User: The target is Immunity protein 70 from Lachnospiraceae, possibly a single domain of it.

Target sequence: MELYLAKTLDGMKKYGPIYDLSMEPAERVESYQFGFEENEWLLDNVIDGINAECDTLLDDGDYDFISADKCKALKDYLKKMDKSMIPSEYHEVIQKLIEFSDKAIEYGTGMAIDL

Starting minibinder: RKERRKKLLKELKKVLGEEIEEEYKKGKDDPEETKEEKKLLEKRDKIVRELLEELDGDDNPEAKALAEAILSSKFSNREKRKFLFRLIRILDEQ

The predicted pose of the binder on its target:
Amino acid sequence: MELYLAKTLDGMKKYGPIYDLSMEPAERVESYQFGFEENEWLLDNVIDGINAECDTLLDDGDYDFISADKCKALKDYLKKMDKSMIPSEYHEVIQKLIEFSDKAIEYGTGMAIDL
Amino acid sequence: RKERRKKLLKELKKVLGEEIEEEYKKGKDDPEETKEEKKLLEKRDKIVRELLEELDGDDNPEAKALAEAILSSKFSNREKRKFLFRLIRILDEQ
Repeated sequence: MELYLAKTLDGMKKYGPIYDLSMEPAERVESYQFGFEENEWLLDNVIDGINAECDTLLDDGDYDFISADKCKALKDYLKKMDKSMIPSEYHEVIQKLIEFSDKAIEYGTGMAIDL
Repeated sequence: RKERRKKLLKELKKVLGEEIEEEYKKGKDDPEETKEEKKLLEKRDKIVRELLEELDGDDNPEAKALAEAILSSKFSNREKRKFLFRLIRILDEQ
């Protein structure tokens, strides 16, 4: 399971609204790998809220792309989460989601989530 | 022969994009496949079967395995989408 952040969208493979950011070099795409337990926790606690707030279709076992114009809503949603309700082992993946959404806005690109 | 594979691959990319756009238009709230989605999935599978036949004389076991997995009933359409992404990358690099 991985997060991808596009530094550019130039030359990326595109399928409908989805850019495939996988297998790109680090100068074009930043990535963050997370484990099965983080994936399960995100699915149980976070993903439905993201879908509702950002109008996305994130789901288990799926790859989806979140364009820069949706990343402000994503960042705002994640920052509103009550940190006391987040077990410490999941703080890093939440911080990476926030970091990537912020950078996607800065770059004018987007990010992908492989669940 | 390589021209045939390139044409099939171009068609596959187009059908995959169209299928994903139909899912987005339908949205998450409607779990049922539409007639249009079913037509696109059938067209996708026809193209993958033709690609698998094109690969039969090739020494490309990963591409063959991905094509077989896409045609299998063992996987969901979303799982098959990841197999399609990988299959397309492999064939584009050849």

Advisor: All structures and outcomes here are computational: a prediction, not an assay, decides each verdict.

User: If the binder carries L16→Q and G17→S, does binding suffer?

Advisor: Yes, predicted binding suffers badly. In helix 1, L16 packs against the target's Y15, while G17 only grazes target Y15 and G16. The candidate has no reliable pose. Putting a polar amide in place of a hydrophobic contact may be the cost, though the mutations aren't separated. The starting design remains the baseline.

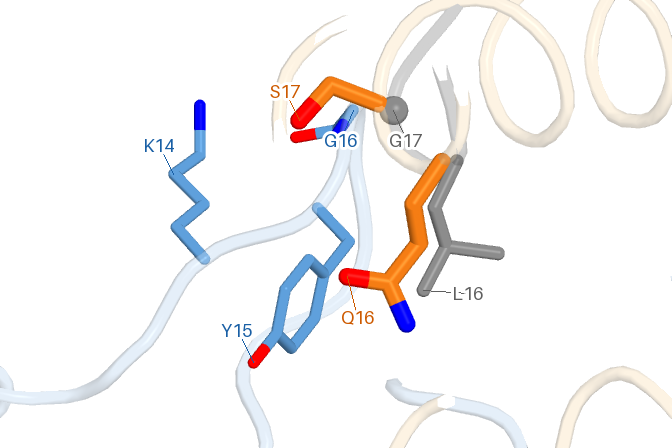
L16→Q and G17→S overlaid on the baseline pose near target Y15 and G16, with old side chains gray, new ones orange and target residues blue. The close-ups each come from a single predicted structure, whose polar contacts are dashed; the description keeps to bonds found in a majority of the models.

User: What happens to binding with F85→L?

Advisor: It likely drops steeply, so the baseline stands. F85, in helix 4, rests on the target's Y15 and Y63, and with leucine the model cannot place the binder confidently. Leucine is hydrophobic too, but its shorter, branched shape may fit these rings poorly.

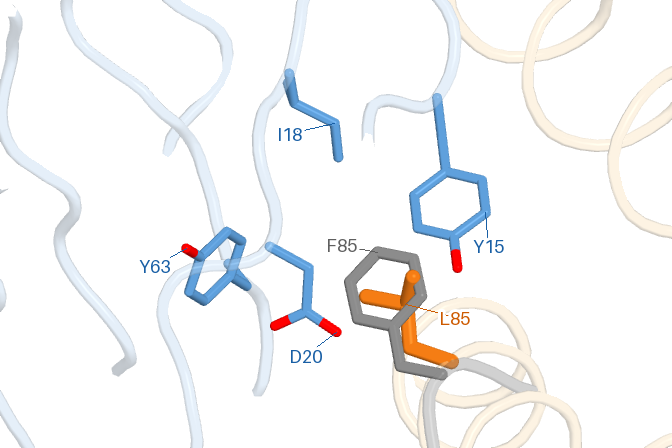
F85→L beside target Y15 and Y63.

User: Is the candidate with E21→K, E23→K and Y24→E a tighter or looser binder?

Advisor: Far looser in the prediction, with no dependable pose, and it is dropped. In helix 1, E21 lies against target G16 and P17, and E23 against L57. Y24 packs on target P17 and L57 and hydrogen-bonds to D64. Replacing that ring with an acid near an aspartate is a plausible cause, but the mutations come together.

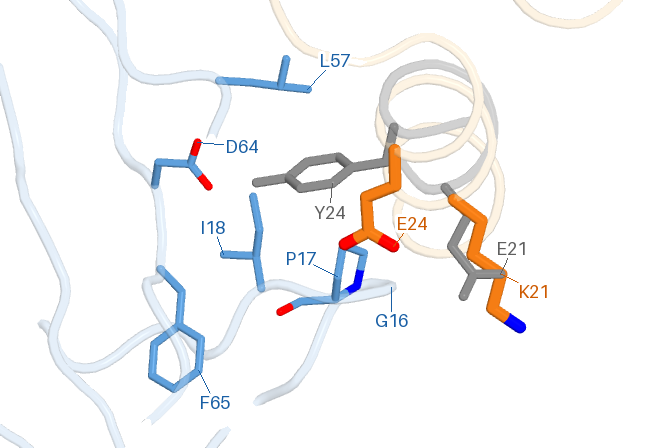
Y24→E and E21→K overlaid on the baseline pose near target P17, L57 and D64.

User: Do G17→S and K28→R make a better or worse binder?

Advisor: A better one, as modelled, and this becomes the baseline. Serine packs on the target's Y15, which glycine hardly reaches. In the binder's loop, arginine keeps lysine's contact with target L57, loses the hydrogen bond to the L58 backbone and adds packing on N51. Either mutation could be responsible. Since serine is acceptable here, L16→Q looks like the cause of the earlier loss.

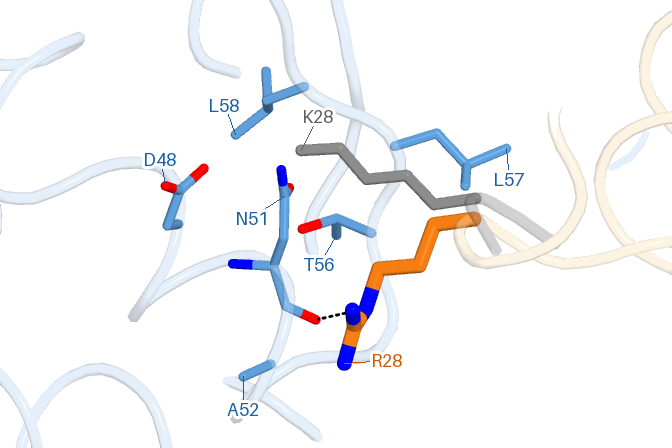
K28→R near target N51, L57 and L58.

User: Does binding survive K13→Y intact?

Advisor: No, it is predicted to weaken greatly, and the lysine stays. The binder's K13, in helix 1, packs on target Y15 and sits near the target's own K13. Tyrosine removes that pairing of like charges, yet no convincing pose emerges. Perhaps the rigid ring is too bulky for the spot.

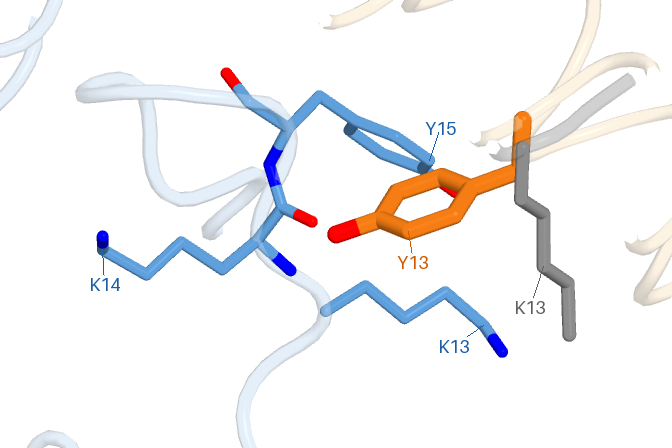
Binder K13→Y overlaid on the baseline pose near target K13 and Y15.

User: Does R89→K bind more tightly or more loosely than the baseline?

Advisor: Neither; it is expected to bind about as well, and isn't kept. From helix 4, lysine preserves arginine's salt bridges to target D20 and E24, packing on K13 and M23, and hydrogen bond to the S22 backbone. The bond to the D20 backbone goes, while binder I88 and D92 gain packing on target K13. A long, positive side chain seems sufficient.

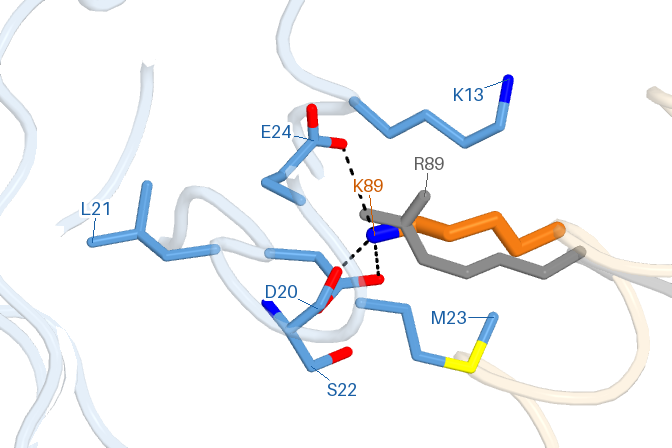
R89→K among target D20, S22, M23 and E24.

User: Would R78→A hurt binding?

Advisor: No, predicted binding improves, and the mutation joins the baseline. R78, in helix 4, hydrogen-bonds to the target's L57 backbone, packs on D59 and D62, and forms a salt bridge with D62. Alanine keeps only the packing on D62. The contacts don't explain the gain, though alanine does generally favor helices.

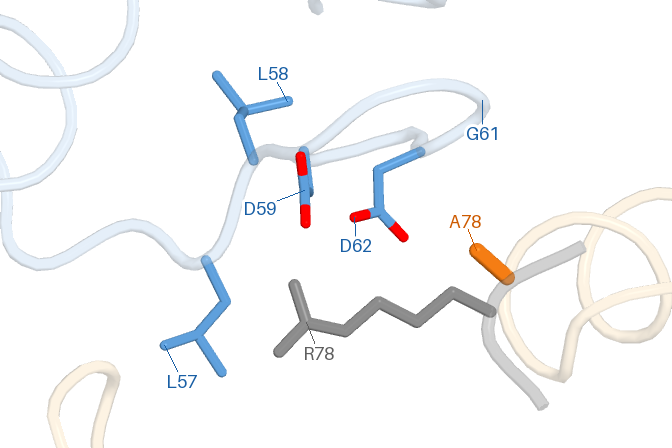
R78→A near target L57, D59 and D62.

User: How does binding respond to Y24→D with R89→K?

Advisor: It likely falls sharply, leaving no trustworthy pose, so neither is kept. R89→K alone makes little difference on the previous baseline, which points to Y24→D. Aspartate probably cannot replace the ring's packing on target P17, I18 and L57, and it brings negative charge toward D64.

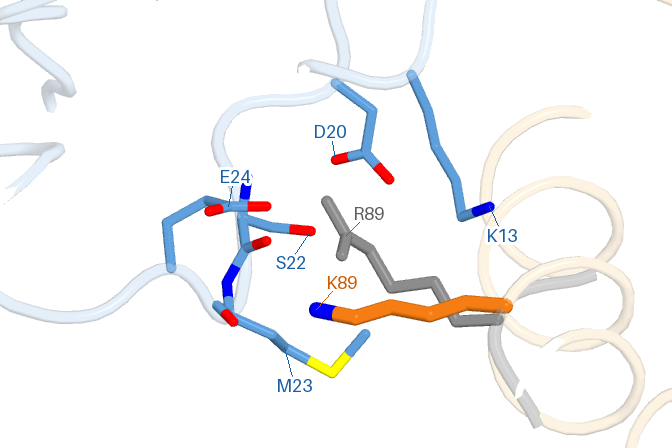
R89→K overlaid on the baseline pose near target D20 and E24.

User: Is E23→K by itself tighter or looser?

Advisor: Tighter, by the prediction, making it the new baseline. Lysine still packs on target L57 and adds a salt bridge to D62. Elsewhere, binder R81 pairs with target D62, and binder K82 packs on target D114. Positive charge seems to suit this acidic patch, which shifts suspicion for the earlier triple mutation toward Y24→E or E21→K.

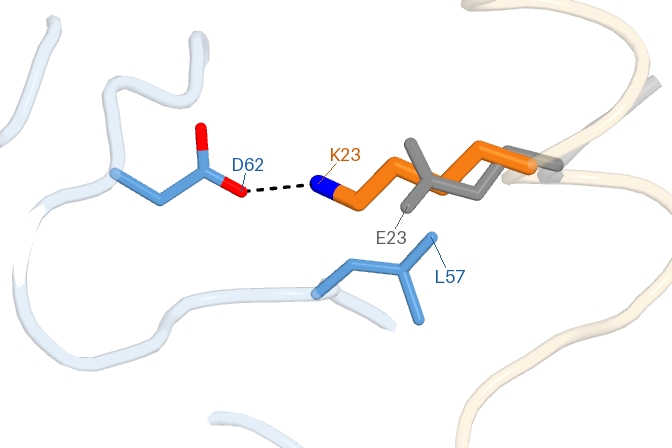
E23→K beside target L57 and D62.

User: Do T34→S, N60→S and D92→E give a better or worse binder?

Advisor: Neither; modelled binding stays comparable, and the baseline holds. Binder positions 34 and 60 lie in loops, without lasting target contact before or after. In helix 4, glutamate keeps D92's salt bridge to target K13 but not its packing there.

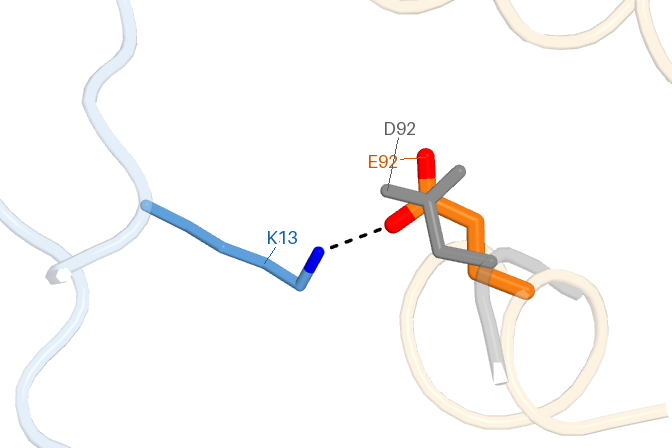
D92→E beside target K13.

User: Does binding come through R81→H, K82→R and R89→Y intact?

Advisor: No, it weakens in the prediction, and these helix 4 mutations are discarded. H81 loses the salt bridge to target D62. R82 still bonds to the target's G61 backbone and pairs with D114, but stops packing on D62, Y63 and D114. Y89 touches only target M23, giving up the salt bridges to D20 and E24. Losing positive charge against an acidic surface probably matters, though no single mutation can be blamed.

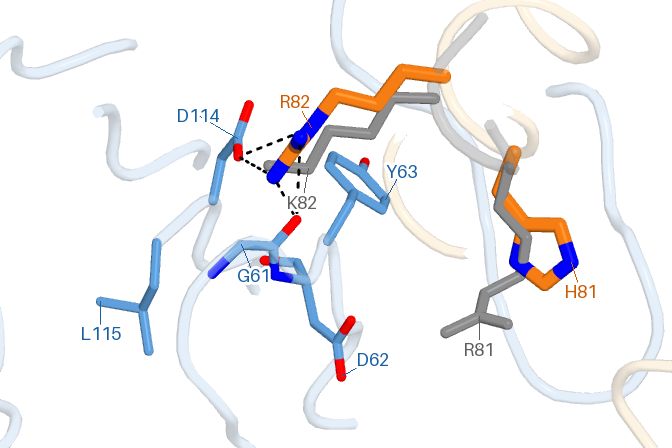
K82→R and R81→H near target G61, D62 and D114.

User: With S17→V, R81→G and R86→Y, is binding tighter or looser than the baseline's?

Advisor: It is predicted to be much looser, with no credible pose, so the baseline is unchanged. There, S17 packs on target Y15, R81 pairs with D62, and R86, also in helix 4, leans on M23. Glycine removes a charge and may loosen the helix, while valine and tyrosine may fit badly. These possibilities can't be separated.

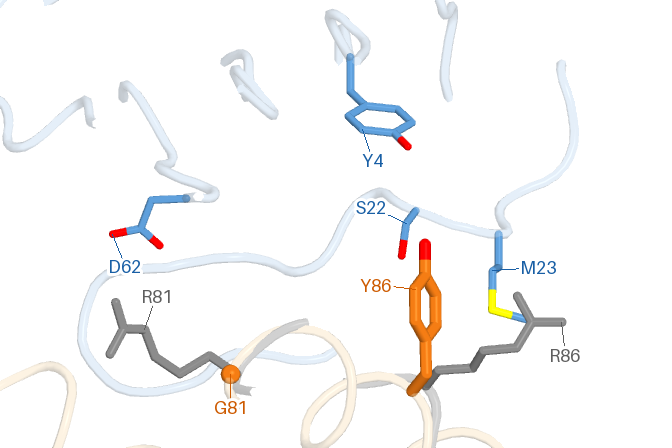
R86→Y and R81→G overlaid on the baseline pose near target M23 and D62.

User: If the binder's K13→E is made, does binding suffer?

Advisor: No, it is expected to hold steady, and the mutation isn't adopted. Glutamate keeps the packing on target Y15 and turns the like-charge pairing with target K13 into a salt bridge with packing. Meanwhile, binder R89 leaves target K13 and trades a backbone hydrogen bond from D20 to M23. These shifts may offset the better charge match.

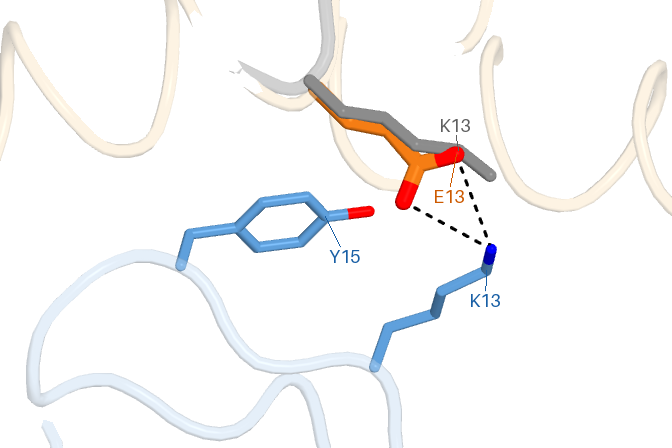
Binder K13→E beside target K13 and Y15.

User: What happens with D92→E alone?

Advisor: Binding likely stays put, as does the baseline. Again the salt bridge to target K13 persists and the packing goes, suggesting that either acid serves.

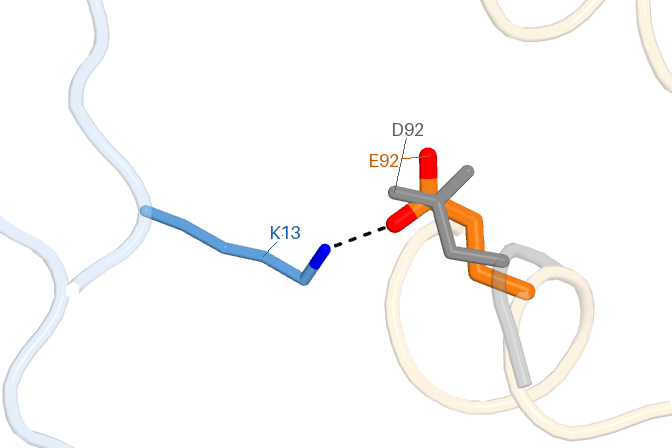
D92→E near target K13.

User: Is the binder with R1→S, K13→E and F85→M tighter or looser?

Advisor: Tighter, as computed, and it becomes the baseline. Position 1, at the binder's tip, has no stable target contact either way. E13 pairs with target K13, R89 shifts as before, and K82 stops packing on target D114. M85 keeps phenylalanine's contacts with target Y15, D20 and Y63, perhaps because its flexible chain adapts where leucine cannot. K13→E alone is neutral, so the gain presumably involves F85→M, R1→S or the combination.

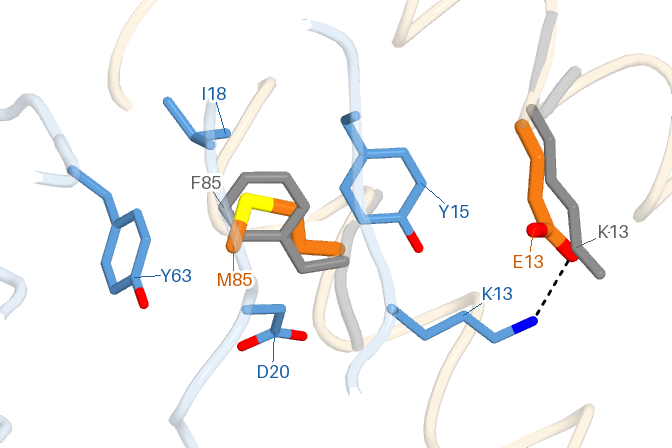
F85→M and K13→E near target K13, Y15, D20 and Y63.

User: Do S17→Y, E21→Y and Y24→R make it better or worse?

Advisor: Worse, in the prediction, so none is kept. Y17 adds packing on target G16, but Y21 loses its hold there. R24 forms a salt bridge with target D64 and keeps P17 and L57, yet loses I18. Binder E13, I20 and K23 also lose packing, on target K13, P17 and L57 respectively. The new polar contacts, including K23's bond to the L57 backbone, may not make up for the poorer fit.

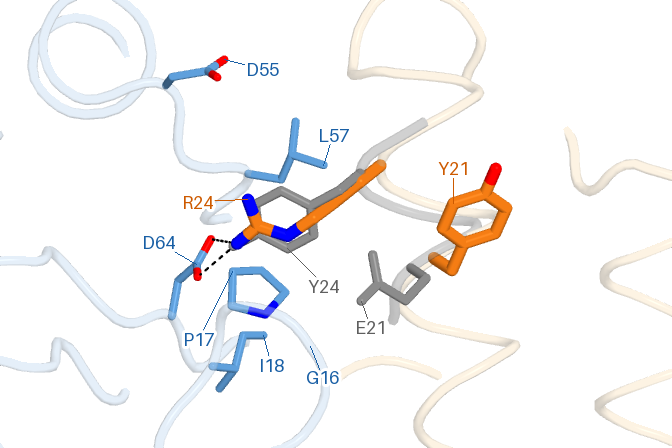
Y24→R and E21→Y near target G16, P17, I18 and D64.

User: Does binding survive Y24→F, R28→Q and K82→L?

Advisor: Not intact: predicted binding weakens, and the baseline stays. F24 keeps the ring's packing but lacks the hydroxyl that bonds to target D64. Q28 retains target N51 and L57 and adds a hydrogen bond to the T56 backbone. L82 only brushes target D114, losing lysine's salt bridge, its bond to the G61 backbone and its packing on G61, D62 and Y63. The lost polar contacts at binder positions 24 and 82 are likely causes, though neither is isolated.

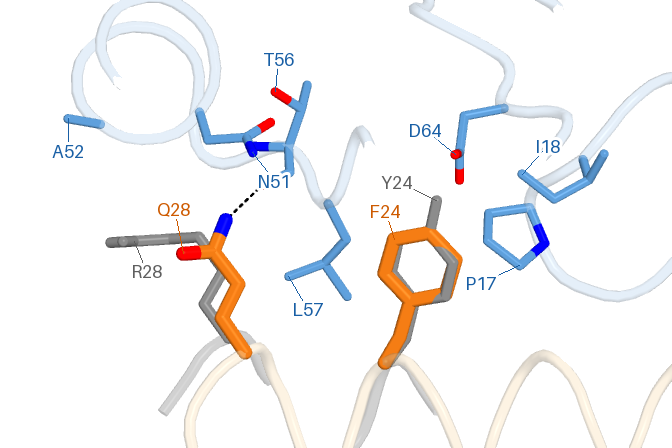
Y24→F and R28→Q near target N51, T56, L57 and D64.

User: Which design is best overall?

Advisor: The one carrying R1→S, K13→E, G17→S, E23→K, K28→R, R78→A and F85→M. It has a confidently modelled interface and is predicted to bind far better than the start.

Final sequence: SKERRKKLLKELEKVLSEEIEEKYKKGRDDPEETKEEKKLLEKRDKIVRELLEELDGDDNPEAKALAEAILSSKFSNAEKRKFLMRLIRILDEQ

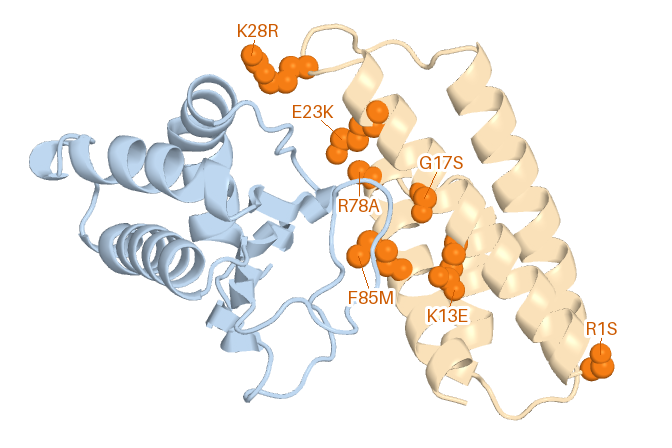
The final complex, with the target pale blue, the binder pale orange and side chains that differ from the start as orange spheres.

User: What does this target want from a binder?

Advisor: The predictions favor close packing from helices 1 and 4, bordered by complementary charges. Around target Y15, they favor binder L16, I88, a small serine at 17, and methionine or phenylalanine at 85. Binder position 24 appears to want tyrosine, whose ring covers target P17, I18 and L57 while its hydroxyl reaches D64. Nearby, binder R28 packs on target N51 and L57.

The target's acids suit positive binder side chains: K23 and R81 for D62, K82 for D114, and arginine or lysine at 89 for D20 and E24. Position 78 is the exception, where alanine outperforms arginine. Target K13 pairs with either acid at binder position 92 and with glutamate at 13, though that glutamate brings no gain alone.

The predictions argue most directly against leucine at binder position 85 and tyrosine at 13. From combined mutations, they also caution against glutamine at 16, acids at 24, and removing the positive charge at 81, 82 or 89.